The surface this binder covers is a largely hydrophobic helix face, together with the loops beside it, on a bacterial protein of the DUF5996 family. The binder is a 93-residue minibinder that lays a sheet of strands across that patch. All structures and outcomes here are computed rather than measured, with each mutation's effect inferred from a modelled interface.

Target sequence: MSVTKNGSLDPWPELPYSDFAATQHLLHMCLQVVGKLKLSEPFQPQWAELPLWLSAQGLTTGPIPYGDGAYEINVDLLSHEVVCLTSWGFVGQLPLRSMSVAQFTAQLFDLLRKASVEVSINLKPQEVPNTIPFDQDKEQRPYEASLVTSWWRILLSTQRVMKIFQGRFKGKTQPIGLMWGTLDIRDVRYNGKPASAGPKADYIRRNAMTES

Starting binder: GKYTLLLEIPVSVSGDDGYDLHIFVVRDDDGNKLVFAVAVDDDGDIEAVMLNDNGEIESEYTSSDPERFLRRLRRFLRDFPDFDDFDFDFLDN

This is the structural model for those sequences.
Amino acid sequence: MSVTKNGSLDPWPELPYSDFAATQHLLHMCLQVVGKLKLSEPFQPQWAELPLWLSAQGLTTGPIPYGDGAYEINVDLLSHEVVCLTSWGFVGQLPLRSMSVAQFTAQLFDLLRKASVEVSINLKPQEVPNTIPFDQDKEQRPYEASLVTSWWRILLSTQRVMKIFQGRFKGKTQPIGLMWGTLDIRDVRYNGKPASAGPKADYIRRNAMTES
Amino acid sequence: GKYTLLLEIPVSVSGDDGYDLHIFVVRDDDGNKLVFAVAVDDDGDIEAVMLNDNGEIESEYTSSDPERFLRRLRRFLRDFPDFDDFDFDFLDN
């Protein structure tokens, strides 16, 4: 086991779906709340605004225009917090922890108000079966920080693989980002056992070969 | 040698010329991780790479014929115990 930088141990950690599903739901709703801030502008192209971009420490909206300046929301997956920065010098954060979506939503908008940002979003979740508005979703859900860090490492490693292919196809692509509306990461694990060893795994695909 | 599939990650890349990418992470009996990444564009052209633990490309393959690609892959990975459980429908985009 090698010494890692910034807590990184394994670029492809295991992330069993049965262990991650509840944390994933909370994280997904939190990322929708953050991502919808990018939809507050009246003149955005229909889809160009949707990704959260990958940074070295997690996910970011990038600068969102506001008044004569900008604010930015960074979801830090190393320290497990959401950070608000503004071009007028505000820095503040709120923790990512076991909580309800409603608690997260209230805390995020309290943070925005402290940063002198007054905005609203559509509170209805997108592309999920659960349509409970964010501010009414009071069920406490777990935030397993180690699993979120594993998920983040898989995202970074996925980005690295995607970059290998970006120069090989002639199409133009946007920078690699996370589509916050359809956050759908599946994890399939075989350990030499029958298919039932992968709980809740619903997708297995295979097309590679080895020279070994 | 035997491989254990740890992760399968489907990725769609949108844009003018999008592609579907599928990433498979496997572990051999010695604990080494290998990464298979297979991309297919809108024209059906396939590119595949195998990466080692350091993220370096160990092998590459290209094809415009999904059936020939799968036949070669099946012969190459004949000892992979659950090959037929994998869904290769994305190659038919």

At the start, binder L7, I9, I23, V25 and V35 gather around target W12, while binder Y19, L21, A37, A39, E47 and V49 surround target F165. Salt bridges link binder R27 to target E14, binder K33 to target D10, and binder E47 and E60 to target R168. Every mutation is in the binder, and each variant is compared with the parent sequence, the best design up to that point.

G55→I alters a loop glycine that has no steady contact with the target. The mutation is predicted to improve binding, and this variant becomes the parent sequence. The isoleucine meets target P11, W12, S157 and R160, and as the binder resettles, the backbone of its N54 hydrogen-bonds to target R160. A hydrophobic side chain probably covers surface that glycine leaves bare.

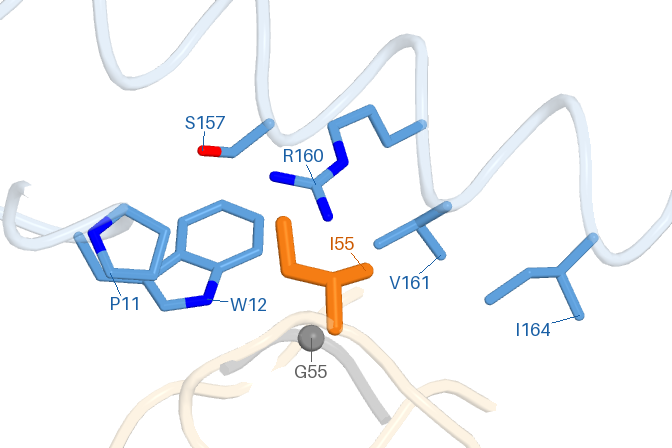
G55→I near target P11, W12, S157 and R160, with the old binder laid onto the new pose, the old residue gray, the new one orange and the target's residues blue. The close-ups each come from a single predicted structure, whose polar contacts are dashed; the text goes by what most predictions agree on, which may be fewer bonds.

V25→W replaces a strand 2 valine that rests against target W12. Predicted affinity falls sharply. The tryptophan reaches target W12, P13 and E14, but binder L7 and I9 lose W12. The large ring likely pushes apart a cluster that already fits.

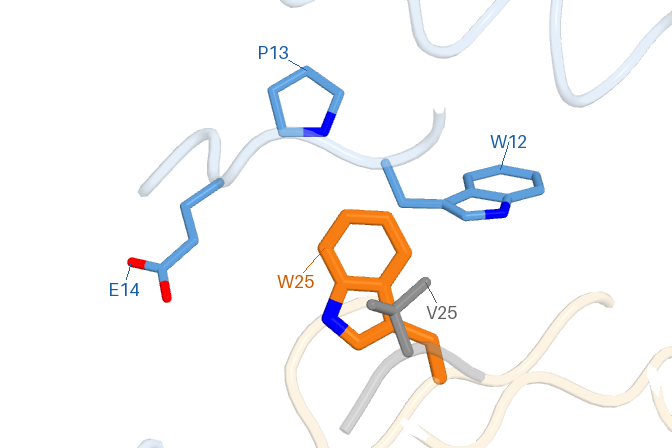
V25→W with target W12, P13 and E14.

E47→L removes a strand 4 glutamate that lies along target R168 and forms a salt bridge with it. This variant is a poorer predicted binder. Leucine touches target F169 instead, while binder D41 loses F169 and binder V49 loses target F165. The branched side chain seems to give up R168 and unsettle its neighbours as well.

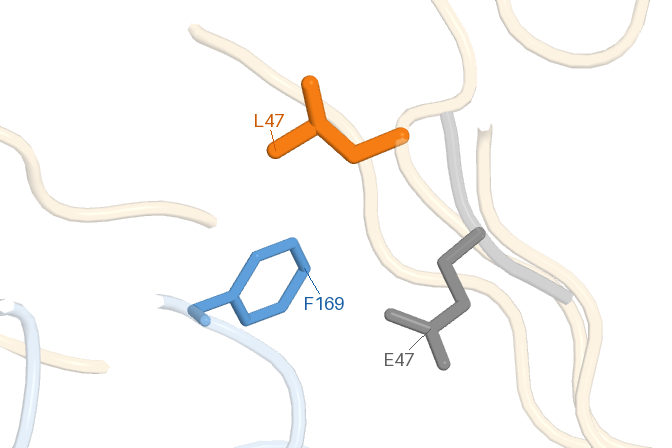
E47→L beside target F169, with the old binder laid onto the new pose.

L51→I changes a strand 4 leucine that contacts target V161 in the parent sequence. The variant comes out far behind in the prediction. Isoleucine finds no steady partner, binder N54 loses its hydrogen bond to target R160, and binder I55 leaves target P11 and S157. Moving the branch closer to the backbone may disturb the adjoining loop, even though the side chain's size is unchanged.

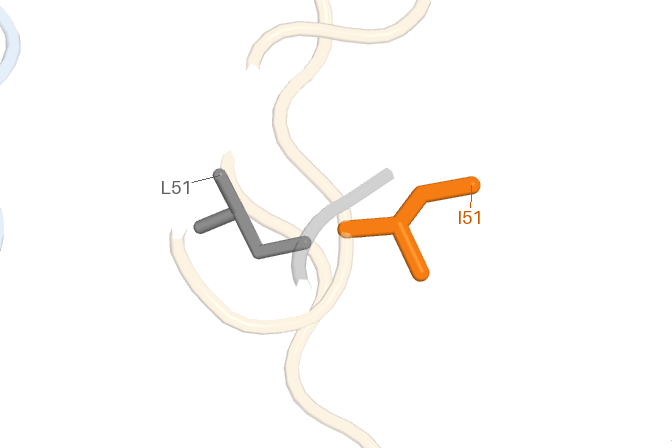
L51→I, with the old binder laid onto the new pose and no target residue near enough to draw.

D45→E lengthens a strand 4 aspartate that only grazes target F169. Predicted binding is essentially unchanged. The glutamate has no lasting target contact, suggesting that neither acid contributes much.

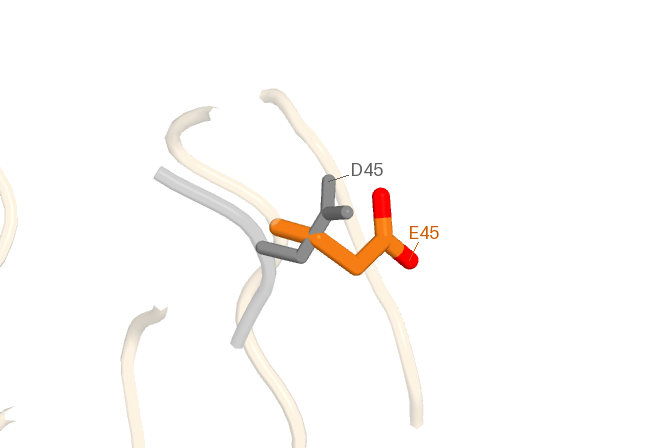
D45→E, with no target residue near enough to draw.

D17→N neutralizes a loop aspartate lying against target K170 and G171. The prediction places it level with the parent sequence. Asparagine just brushes target F169, K172 and T173, so the negative charge appears dispensable despite the nearby lysines.

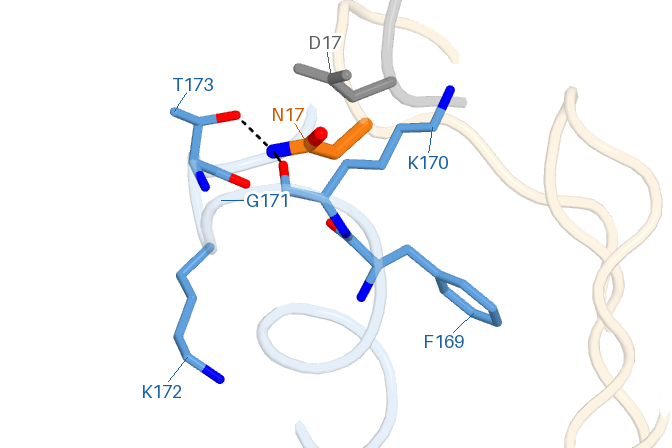
D17→N among target F169, K170, G171, K172 and T173, with the old binder laid onto the new pose.

L6→I swaps a strand 1 leucine that contacts target E14. Predicted affinity holds steady. Isoleucine keeps that contact, and this site presumably accepts either shape.

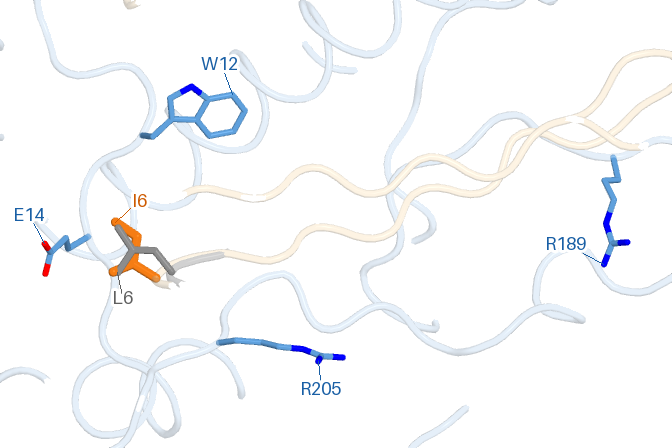
L6→I with target W12, E14, R189 and R205.

A39→R replaces a strand 3 alanine that sits against target F165 and F169. The mutation is predicted to impair binding. Arginine retains F165, but it and binder Y19 and D41 all lose F169. A long, charged side chain probably cannot fit where a methyl group lets the sheet approach the aromatic rings.

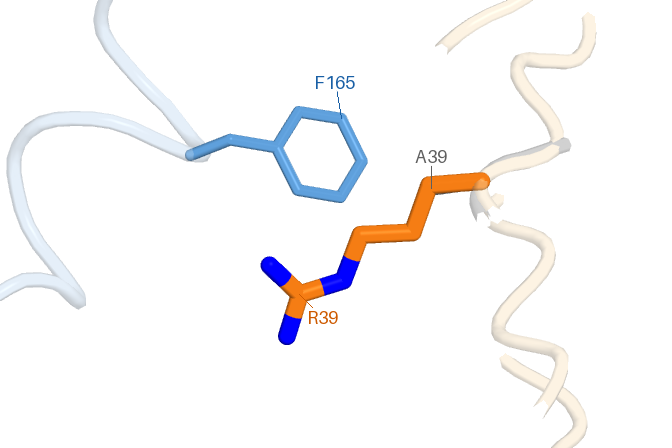
A39→R beside target F165, with the old binder laid onto the new pose.

I55→V trims the loop isoleucine that meets target P11, W12, S157 and R160. The two designs are about equal in the prediction, so isoleucine stays. Valine keeps P11 and R160, which suggests that a smaller hydrophobic group supplies most of the benefit. Binder L7 loses target W12 and binder L51 loses target V161 without evident cost, a reminder that one missing contact rarely explains an outcome.

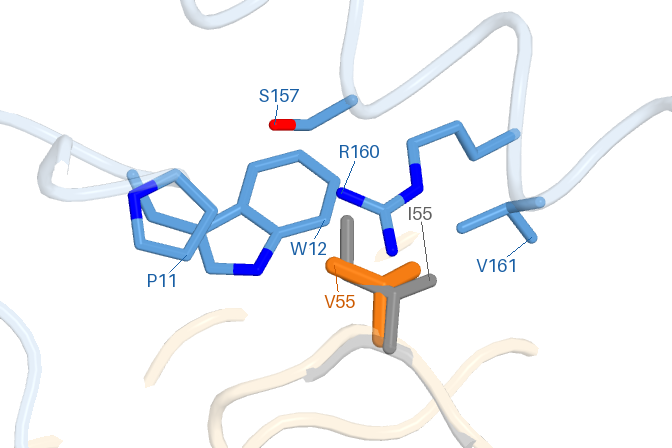
I55→V with target P11, W12, S157, R160 and V161, the old binder laid onto the new pose.

A37→L enlarges a strand 3 alanine that faces target F165. The result is expected to be a weaker binder. Leucine still touches F165, but binder L21 no longer does, and binder I55 loses target P11. As at position 39, extra bulk likely holds the sheet away from the helix.

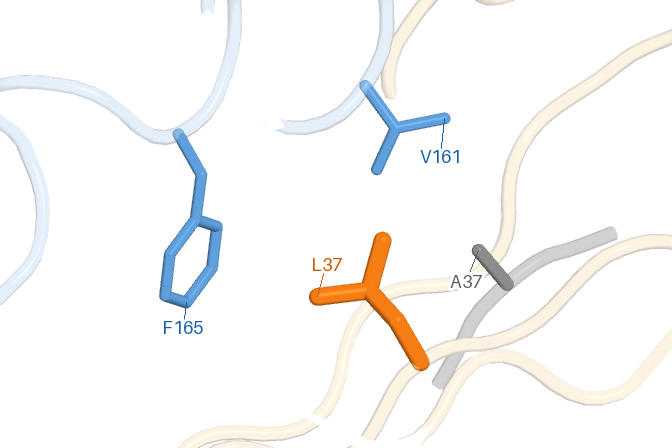
A37→L with target V161 and F165.

E47→M returns to the glutamate paired with target R168. Predicted affinity rises, and the new parent sequence carries G55→I + E47→M. Methionine spans target F165, R168 and F169, and binder I57 also gains contact with R168. The salt bridge is therefore not essential in the model. A long, flexible, unbranched chain can apparently cover both rings while staying against the arginine, which leucine fails to do.

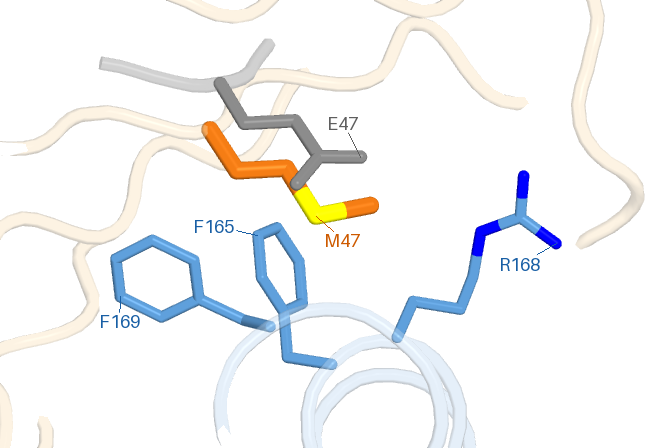
E47→M with target F165, R168 and F169.

L7→R puts a charge in place of a strand 1 leucine nestled among target W12, I154 and Y190. This mutation is predicted to impair binding severely. The binder adopts a different pose, with the arginine only skimming target L15. The hydrophobic pocket probably offers no way to compensate for a buried charge.

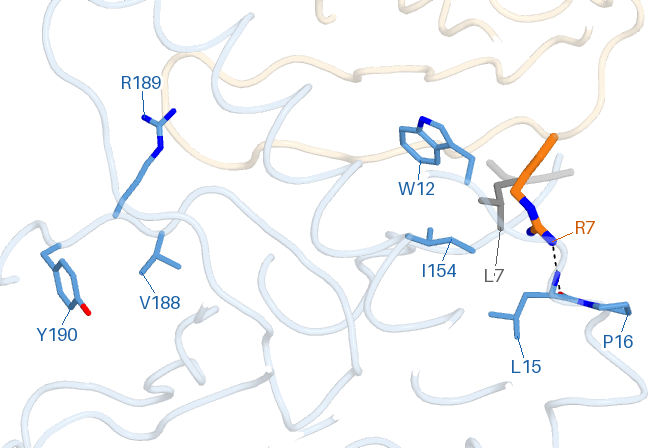
L7→R with target W12, L15, I154 and Y190 among the residues drawn.

H22→R changes a strand 2 histidine with no steady target contact. The prediction hardly moves. Arginine also finds no partner, as expected if this side chain points away from the face carrying binder L21 and I23. A new hydrogen bond from binder Y19 to the backbone of target M162 brings no clear gain.

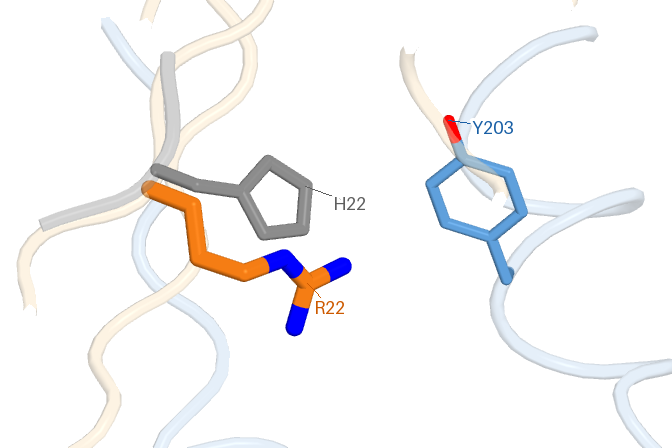
H22→R with target Y203.

P10→A replaces a strand 1 proline that contacts target D187. The variant is neither a better nor a poorer predicted binder. Alanine makes only a glancing contact with target L183, so the proline ring seems unnecessary for the interface.

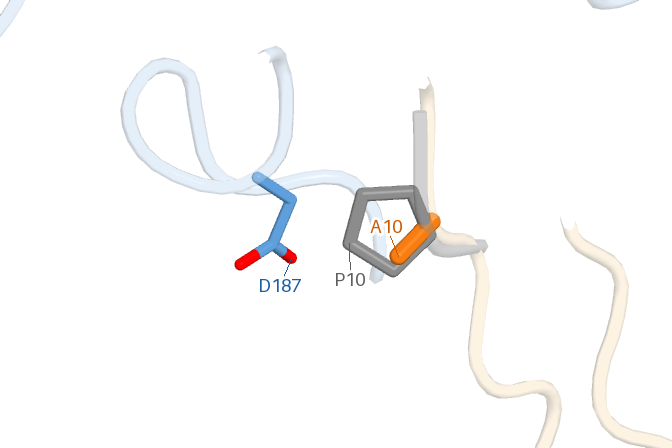
P10→A near target D187, with the old binder laid onto the new pose.

D41→A removes a strand 3 aspartate that touches target F169 and forms a salt bridge with target K170. Predicted affinity stays about the same. Alanine still contacts both, and binder D43 takes over the salt bridge, which may mask the loss.

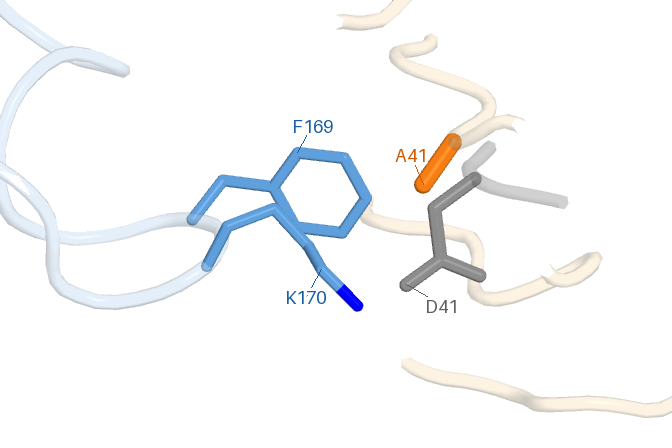
D41→A with target F169 and K170.

M47→V shortens the methionine that spans target F165, R168 and F169. The variant is expected to be a much weaker binder. Valine reaches only F169. Although binder A48 and M50 gain contact with target F165, binder V49 loses it and binder D41 loses F169. This resembles the leucine variant and suggests that position 47 needs reach, with hydrophobicity alone being insufficient.

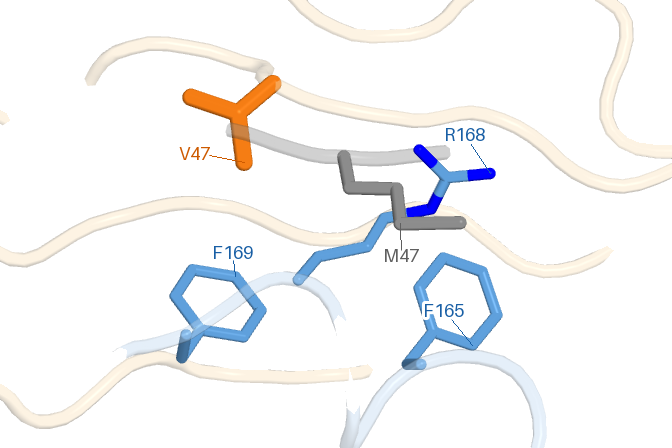
M47→V with target F165, R168 and F169.

The best design is thus G55→I + E47→M, a far better predicted binder than the start, with a confidently modelled interface.

Final binder: GKYTLLLEIPVSVSGDDGYDLHIFVVRDDDGNKLVFAVAVDDDGDIMAVMLNDNIEIESEYTSSDPERFLRRLRRFLRDFPDFDDFDFDFLDN

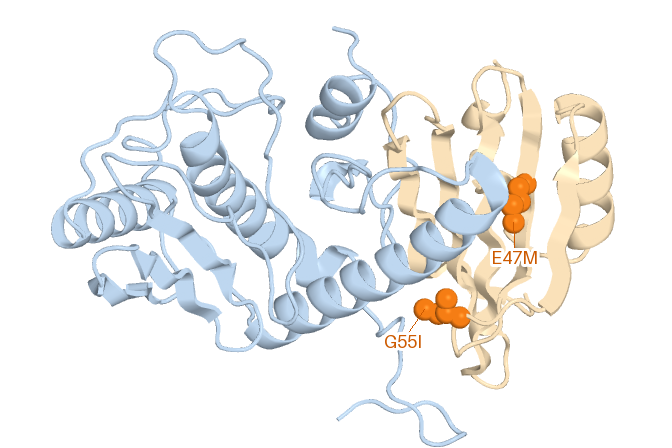
The final complex, with the target pale blue, the binder pale orange and the side chains changed by G55→I + E47→M shown as orange spheres.

For this target, the predictions favor closely fitted hydrophobic cover around W12 and along the helix face bearing V161, F165 and F169. Near W12, they favor leucine at binder position 7, a compact valine at 25, and isoleucine or valine at 55. Along the helix, they favor alanine at binder positions 37 and 39, leucine at 51, and a long, flexible methionine at 47 that also reaches target R168. The final model also has backbone hydrogen bonds from binder L6, E8 and S12 to target N191, R189 and T182, respectively, though no variant tests their importance directly.

The changes to avoid, according to the predictions, are a charge at binder position 7, added bulk at 25, 37 or 39, leucine or valine at 47, and isoleucine at 51. Binder positions 6, 10, 17, 22, 41 and 45 tolerate the substitutions tried, but gain nothing from them. Both predicted improvements come from adding a nonpolar side chain that reaches several target residues while leaving the main hydrophobic contacts in place.